# Editing a minibinder against a bacterial CENP-V/GFA protein

A surface that mixes oily and polar groups sets two problems for a binder. Its nonpolar side chains must be covered with well-fitting partners, and any polar group that loses contact with water needs a hydrogen bond in return. The site on our target, a bacterial CENP-V/GFA domain-containing protein, is such a surface, built from strands, loops and short helices. All structures and binding effects here are predictions from modelled interfaces, not measurements.

Target sequence: MKPSILPMTGKCRCGEVRFQITQSPLMTAACHCTGCQRMSGSAYSLTAMIPVDGFYVIEGDTVVGGLRGPQLHHNFCPSCMTWMFTRIEGVHTFVNVRPTLLEDANWFSPFIETMTVEKLDWATTPAKHSFQGFPAMDEMPDLIAEYAASS

Starting binder: NSPEDALKELRQLLYYIYFAFGMGMDPKSLKKVFGPDADLFFKSPEAFLRKYAKENGLNVTDETIKDVIKKV

Computed backbone of the complex, before any changes:
């Protein structure tokens, strides 16, 4: 459930944008909500929550797209439109990274899954914690600590 | 509630909501989880936190709310 080797490079589908992670995730997740389905064109979105100091764009430029708000920046490759990572303006703690863009994604497994109330009937994950909605705010510190202690 | 406890609670709330947004959840899905004020948060985190603080009796100023948003 942790990257096998760090640092690790990832790229968009066309290869024009490259990024690097240098730290293990704080959390891994799959979200089944219909918004995530539409955003990803898949059964769910996949997230590796990376400390901000462990994530770098090392080549190419990105564009903001998808669902916008005053602070919400979903980053895409301007050529191939691969959704790569999400930053939130003013947040200096983490970046949410699409883990399947990493050169070795086989280490990735969602630790939690959310919004199963909206999941496709056939879509399953090996997540250790499953939520019809989302974990309660007072549950999150324990989930983060449990993930950190896992191998 | 002390001002320090209120500040900690607002930071925890922002961290929690921002993680959900970063997964790609849209306002409709966030509304199912967080209630009808999710749309307010999407448009203005400051307005959402001000409403949350008033509704929960948190002892914070508008300047503290602005500082919390800048420093999460």
């Amino acid at each position: 459930m942790k990257p096998s080797i760090l640092p690790m490079t990832g790229k968009c589908r066309c290869g024009e944008v490259r990024f690097q992670i240098t730290q293990s995730p704080l959390m891994t997740a799959a979200c089944h909500c219909t918004g995530c389905q539409r955003m990803s064109g898949s059964a769910y979105s996949l997230t590796a929550m990376i400390p901000v100091d462990g994530f770098y764009v090392i080549e190419g430029d990105t564009v903001v797209g998808g669902l916008r708000g005053p602070q919400l920046h979903h980053n895409f490759c301007p050529s191939c439109m691969t959704w790569m990572f999400t930053r939130i303006e003013g947040v200096h703690t983490f970046v949410n990274v699409r883990p399947t863009l990493l050169e070795d994604a086989n280490w990735f497994s969602p630790f939690i899954e959310t919004m199963t109330v909206e999941k496709l009937d056939w879509a399953t994950t090996p997540a250790k914690h499953s939520f019809q909605g989302f974990p309660a705010m007072d549950e999150m510190p324990d989930l983060i600590a449990e993930y950190a202690a896992s191998s | 509630n002390s001002p320090e406890d209120a500040l900690k609670e607002l930071r925890q709330l922002l961290y929690y909501i921002y993680f959900a947004f970063g997964m790609g959840m849209d306002p409709k899905s966030l509304k199912k989880v967080f209630g009808p004020d999710a749309d307010l948060f999407f448009k203005s985190p400051e307005a959402f936190l001000r409403k949350y603080a008033k509704e929960n009796g948190l002892n914070v100023t508008d300047e503290t709310i602005k500082d919390v948003i800048k420093k999460v």

The binder has 72 residues. Its first helix lies against target residues including Met49, Phe94, Phe134 and Met140, with backbone hydrogen bonds to Ser45, Asn96 and Arg98. Its second helix sits by the target's Cys33 and Glu118, and its third by the loop around Gly69.

Each round edits the parent sequence, meaning the best design so far, and is judged against it. Edits always refer to the binder.

## Round 1: F21R

Phe21, in the binder's first helix, only grazes the target's Leu72, His74 and Ile88. Arginine in its place is predicted to weaken binding, and the parent sequence stands. The variant has no reliable pose from which to read contacts, but a charged group is plausibly a poor neighbor for leucine and isoleucine.

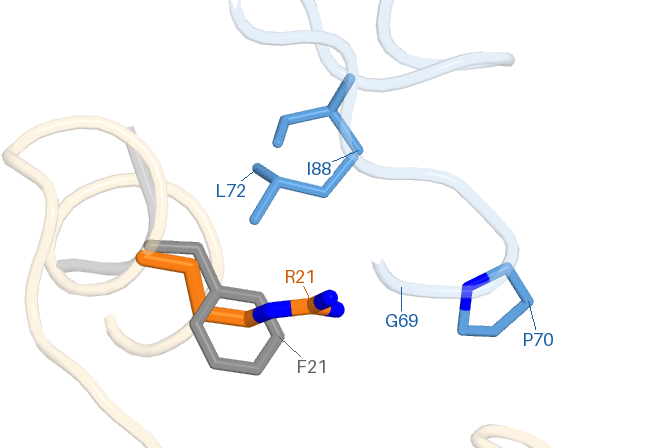
F21R is shown near target Pro70, Leu72 and Ile88, with the old side chain gray, the new one orange and target residues blue. The close-ups each come from a single predicted structure, whose polar contacts are dashed; the text counts only contacts that most of the models share.

## Round 2: M23Y

The binder's Met23 rests against the target's Cys31, Thr47, Thr114 and Phe134, while its backbone hydrogen-bonds to Ser45. With tyrosine here, the modelled interface deteriorates and the edit is dropped. Again the binder cannot be placed with confidence. A rigid ring with a hydroxyl may not fit a space that flexible methionine can follow.

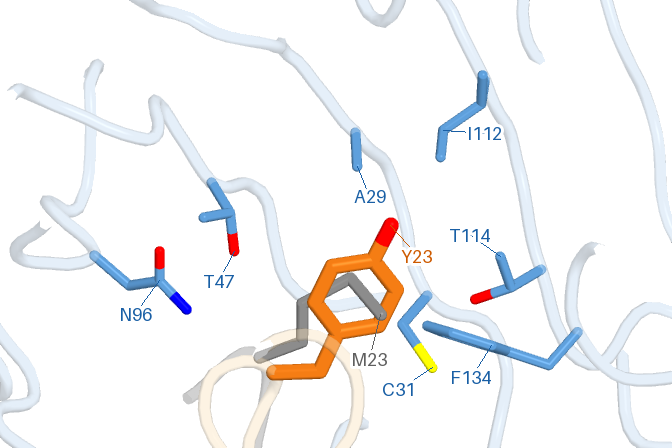
M23Y is shown among target Cys31, Thr47, Thr114 and Phe134.

## Round 3: F21M

This edit puts methionine in place of Phe21, with its light touch on target Leu72, His74 and Ile88. Predicted binding is stronger, and the variant becomes the parent sequence. Met21 packs against Leu72. Together with the arginine result, this suggests that the position suits a side chain that is both flexible and nonpolar.

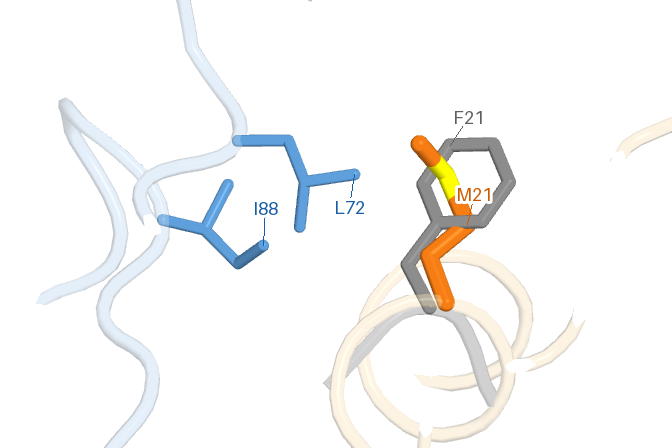
F21M is shown beside target Leu72 and Ile88.

## Round 4: S29D

Ser29, in the binder's second helix, lies against the target's Cys33. The aspartate variant is expected to be a weaker binder and is set aside. Asp29 still touches Cys33 but brings a negative charge close to the target's Glu118. Elsewhere, binder Tyr15 loses target Met49, and binder Gly22 loses its backbone hydrogen bond to Asn96. Repulsion may contribute, though the contacts do not establish it as the cause.

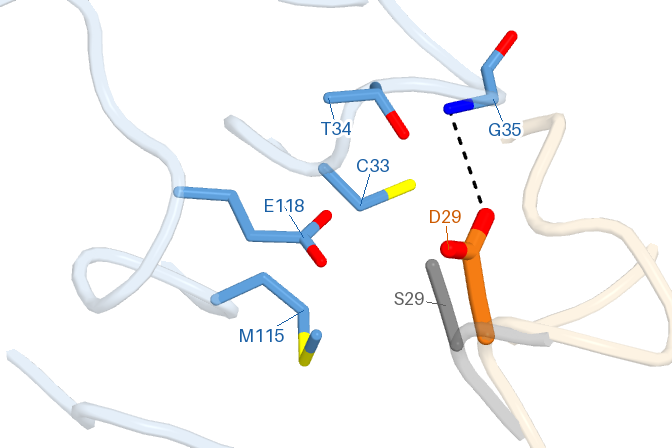
S29D is shown near target Cys33, Met115 and Glu118.

## Round 5: F42M

In the current parent sequence, Phe42 of the third helix has no consistent contact with the target. Methionine leaves predicted binding essentially unchanged and is not adopted. Both Met42 and Met21 now reach the target's Pro70, and binder Tyr16 gains a hydrogen bond to the backbone of target Met137. Added contacts need not add up to a better interface.

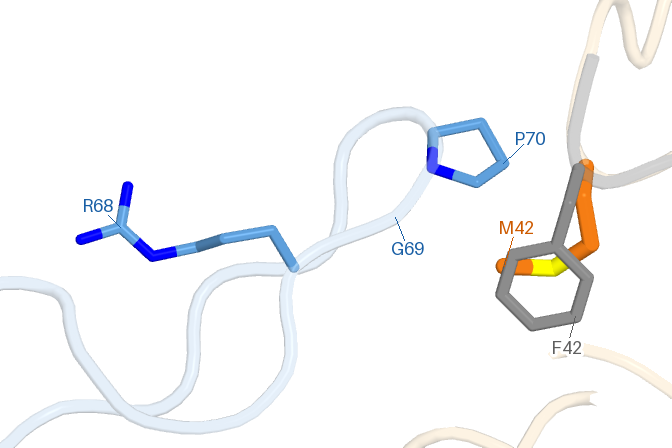
F42M is shown beside target Arg68, Gly69 and Pro70.

## Round 6: S29P

Proline now replaces Ser29, the binder's contact with target Cys33. The modelled interface deteriorates sharply, so serine stays. No dependable pose emerges. Proline lacks the amide hydrogen used in helical hydrogen bonding and restricts the backbone, so it probably distorts the second helix.

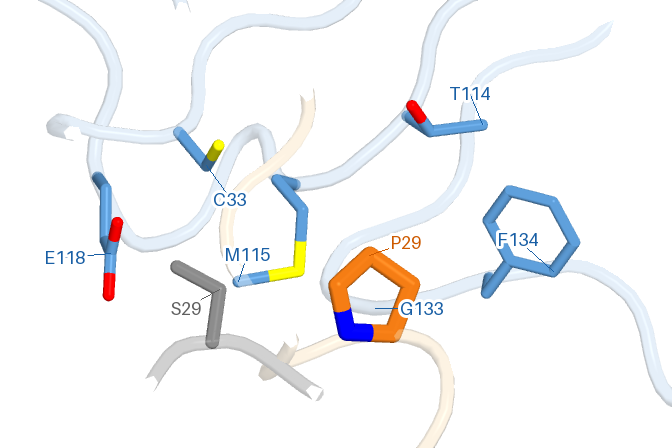
S29P is shown laid onto the earlier design's pose, near target Cys33, Met115 and Glu118.

## Round 7: S29F

Here the small Ser29, next to target Cys33, becomes phenylalanine. The edit is predicted to weaken binding and is discarded. The ring meets the target's Met115 instead of Cys33, while binder Tyr16 loses target Ala136 and binder Val33 loses target Phe134. Its bulk may nudge the binder away from packing it already had.

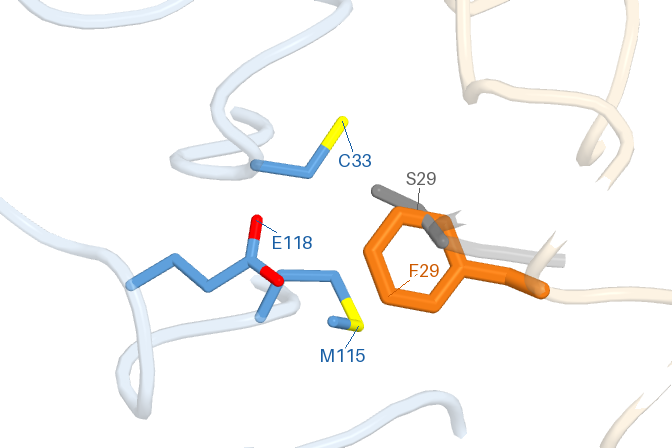
S29F is shown with target Cys33, Met115 and Glu118.

## Round 8: Y16M

Tyr16, in the binder's first helix, contacts the target's Phe134, Ala136, Met137 and Met140 and hydrogen-bonds to the backbone of Pro135. With methionine, the design is expected to be a much stronger binder, and it becomes the parent sequence.

Met16 gives up the hydrogen bond but packs against Phe134, Pro135, Met137 and Met140. Other binder residues gain contacts too: Gln12 with target Met137, Phe34 with Phe134, and Phe42 with Leu72. A slimmer, pliable side chain probably lets the binder settle more closely onto this oily patch, outweighing the lost bond.

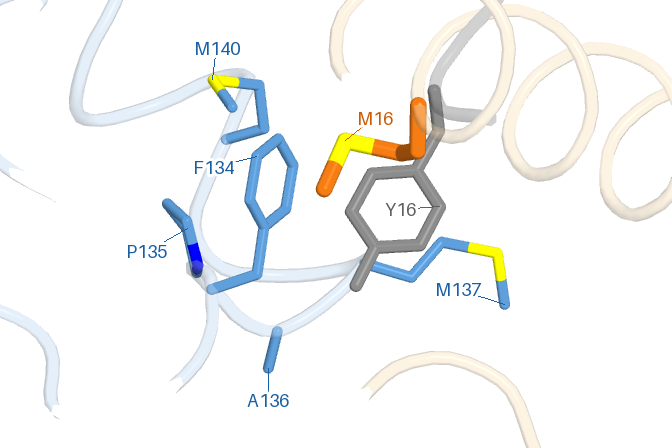
Y16M is shown against target Phe134, Pro135, Met137 and Met140.

## Round 9: S29D + V33I + F41M

In the binder, Ser29 touches target Cys33, Val33 rests on target Gly133 and Phe134, and Phe41 just brushes target Pro70. When all three change, the modelled interface improves, and the combination becomes the parent sequence.

Asp29 and Ile33 keep the earlier contacts, and both reach the target's Met115, while Met41 remains marginal. Asp29 is still near Glu118, but binder Lys28 now forms a salt bridge with that glutamate and a hydrogen bond to target Thr34. Binder Met16 loses Pro135, and Met23 loses Thr47.

The lysine may offset the like charges, and isoleucine's extra carbon may improve packing, but no single edit can be credited. Since S29D alone was unfavorable in an earlier parent, it is either helped by its new context or carried by the other edits.

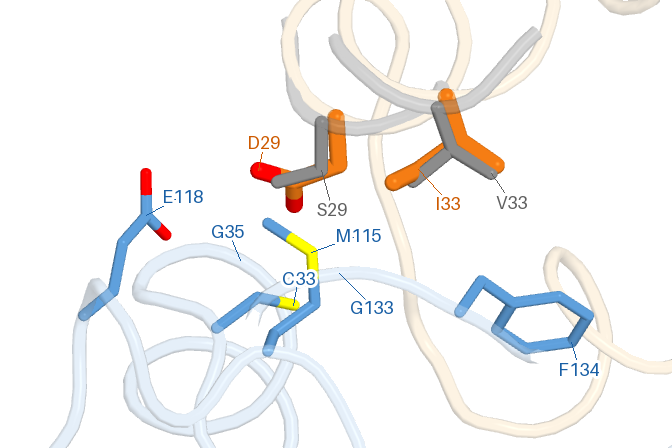
S29D + V33I is shown near target Cys33, Met115, Glu118 and Phe134.

## Round 10: P27A + F42M + K43Q

The binder's Pro27 contacts target Leu67, Phe42 now contacts Leu67 and Leu72, and Lys43 skims Pro70. After the three edits, predicted binding is about the same, so the parent sequence is retained. Ala27 has no lasting contact, Met42 keeps only Leu67, and Gln43 stays peripheral. Binder Met25 also loses target Cys31. These contacts appear dispensable, although opposing effects could be cancelling.

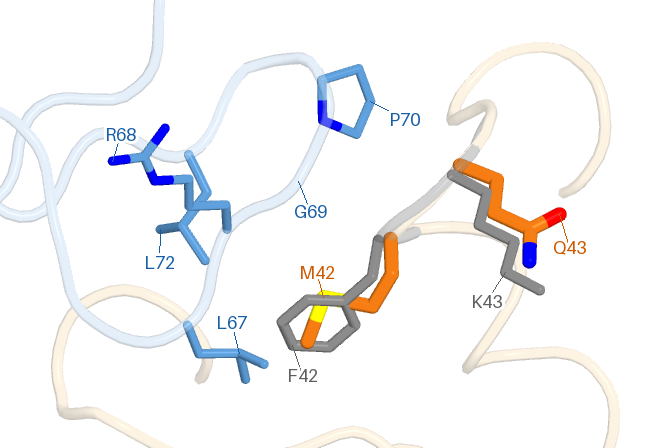
F42M + K43Q is shown beside target Leu67, Pro70 and Leu72.

## Round 11: P45M

Pro45, in the binder's fourth helix, sits against the target's Pro70. Methionine here is predicted to weaken binding and is not kept. Met45 only grazes target Gln71. Binder Glu9 and Gln12 gain target Met137 and Pro141, respectively, but Ile33 loses Gly133, Phe42 loses Leu72, and Val72 loses Val91. Such scattered changes suggest that the compact proline helps set the binder's position.

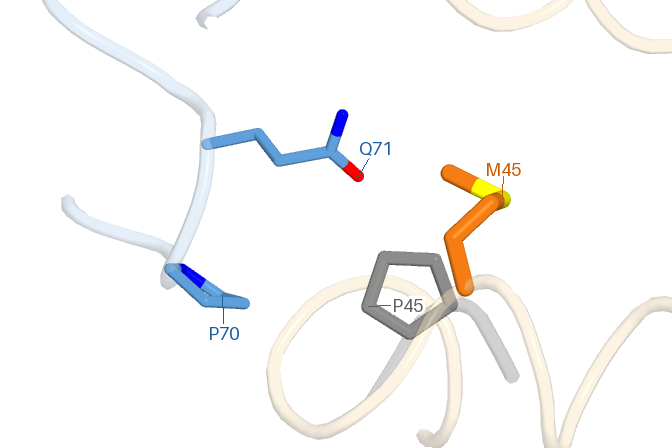
P45M is shown next to target Pro70 and Gln71.

## Round 12: Y18H

The binder's Tyr18 hydrogen-bonds to target Gln71 and lies against Ile88 and Val91. With histidine, the modelled interface is no better or worse, and tyrosine stays. His18 preserves the packing without the hydrogen bond, suggesting that the ring matters more than the hydroxyl.

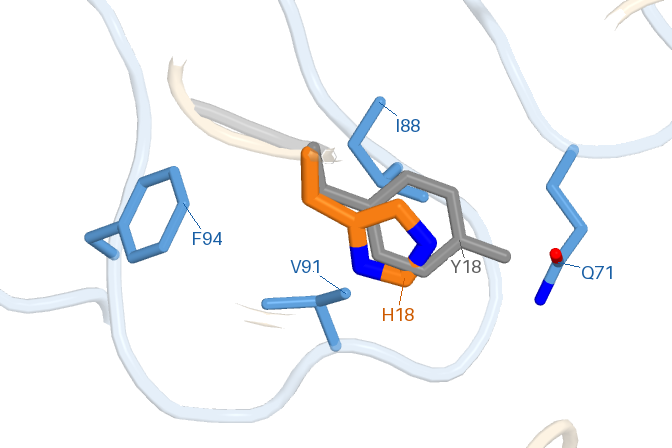
Y18H is shown with target Gln71, Ile88 and Val91.

## Round 13: D26I

Asp26, in the loop after the binder's first helix, lightly touches target Gly35 and Leu67. The isoleucine variant is expected to bind about as well and is not carried forward. Ile26 packs against both residues, but binder Met25 loses target Cys33 and Ile33 loses Gly133. The gains and losses may simply balance.

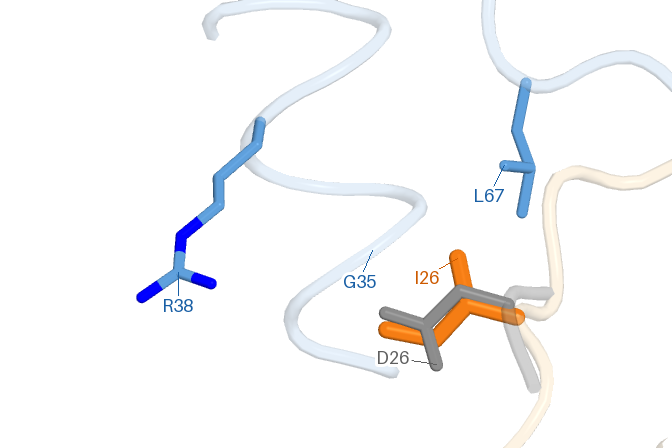
D26I is shown near target Gly35, Arg38 and Leu67.

## Round 14: K43V

Lys43, in the binder's third helix, has only a glancing contact with target Pro70. Valine makes no appreciable difference to predicted binding, and the parent sequence stands. Val43 is equally remote, though binder Met16 regains target Pro135. A position so far out probably has little influence.

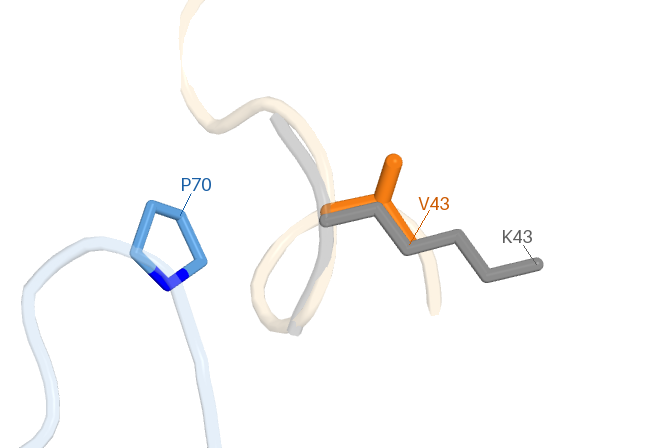
K43V is shown beside target Pro70.

## Round 15: E9F + Y15V + I33M

The binder's Glu9 brushes target Met137, Tyr15 covers Met49, Phe94 and Ile144, and Ile33 meets Met115, Gly133 and Phe134. With these edits together, predicted binding is weaker, and none is kept.

Phe9 packs against Met137 and Met33 keeps isoleucine's partners, but Val15 scarcely reaches Met49 and Phe94. Binder Met23 regains target Thr47, while Phe19 loses Met140 and Asp29 loses Cys33. Shrinking Tyr15 is a plausible cause, since it uncovers a nonpolar patch, but the round does not isolate it.

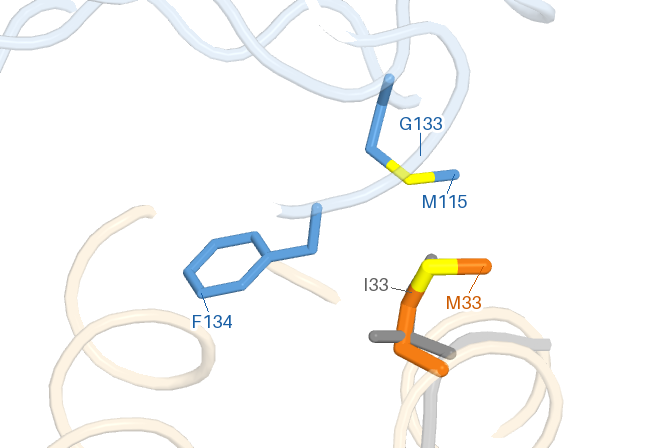
I33M is shown against target Met115, Gly133 and Phe134.

## Round 16: K70Q

Lys70, in the binder's fifth helix, makes slight contact with target Gly90 and His92. The modelled interface holds steady with glutamine, so the parent sequence is unchanged. Gln70 gains a backbone hydrogen bond to His92, which may be worth little if water can serve the same groups.

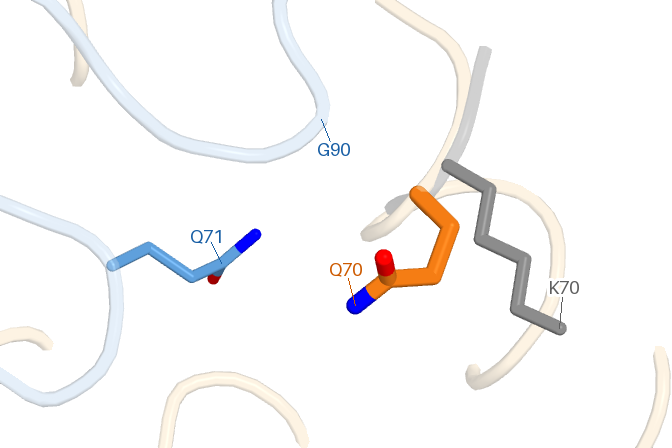
K70Q is shown near target Gln71 and Gly90.

## Round 17: F19W

The binder's Phe19 nestles among target Met27, Met49, Asn96 and Met140, with a backbone hydrogen bond to Asn96. Tryptophan is predicted neither to strengthen nor to weaken binding and is not adopted.

The larger ring also reaches target Ala29, Phe94, Ile112 and Phe134 and adds a hydrogen bond to Asn96, while binder Met16 regains Pro135. However, binder Tyr15 loses target Ile144, and Val72 loses its backbone hydrogen bond with His92. The pocket seems to accept more bulk at a cost elsewhere.

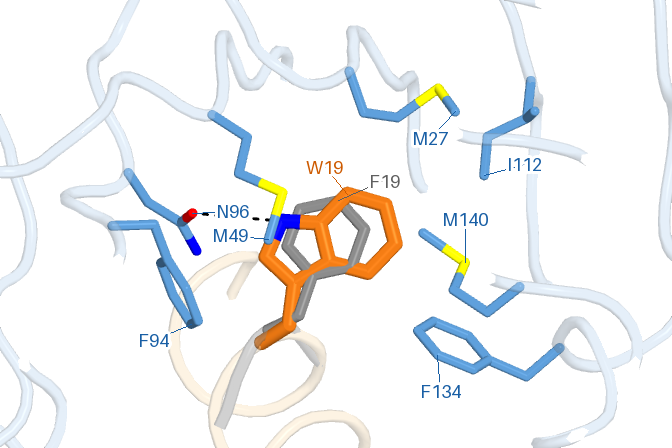
F19W is shown among target Met27, Met49, Phe94, Asn96 and Met140.

## Round 18: F42H

Histidine replaces the binder's Phe42, which lies against target Leu67 and Leu72. Predicted binding is much the same, and the parent sequence is kept. His42 retains only Leu67. As with methionine, the position appears tolerant.

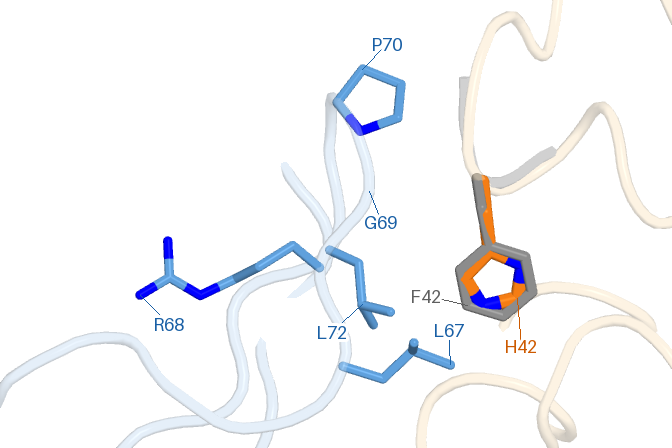
F42H is shown beside target Leu67, Pro70 and Leu72.

## The resulting design

The best design comes from round 9 and carries Y16M + F21M + S29D + V33I + F41M. It has a confidently modelled interface and is expected to be a much stronger binder than the starting design.

Final binder: NSPEDALKELRQLLYMIYFAMGMGMDPKDLKKIFGPDADLMFKSPEAFLRKYAKENGLNVTDETIKDVIKKV

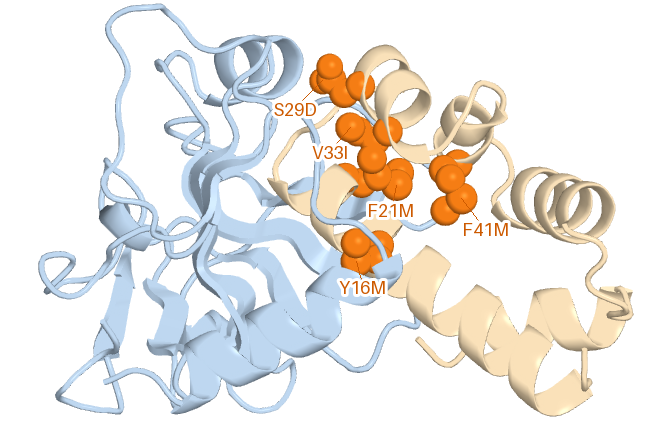
The final complex is shown with the target pale blue, the binder pale orange and the side chains that differ from the start as orange spheres.

## What this target wants from a binder

The predictions favor a nonpolar face on the binder's first helix. Flexible methionine suits position 16, against target Phe134, Met137 and Met140, and position 21, against Leu72. It is also preferred to tyrosine at 23, beside target Cys31 and Phe134. Position 19 accepts either phenylalanine or tryptophan, position 18 tyrosine or histidine, and a large ring at 15 is probably worth keeping. Backbone hydrogen bonds from binder residues 19, 22 and 23 to target Asn96, Arg98 and Ser45 accompany this packing.

Beyond that helix, the favored design covers target Met115 and Phe134 with Met25 and Ile33, pairs Lys28 and Lys32 with target Glu118, and keeps Pro45 against target Pro70. Binder positions 26, 42, 43 and 70 are indifferent to the changes tried.

The predictions argue against arginine at 21, methionine at 45, and phenylalanine or especially proline at 29. Aspartate at 29 is supported only in combination with other edits. Overall, they favor close nonpolar fit over extra bulk or an added hydrogen bond.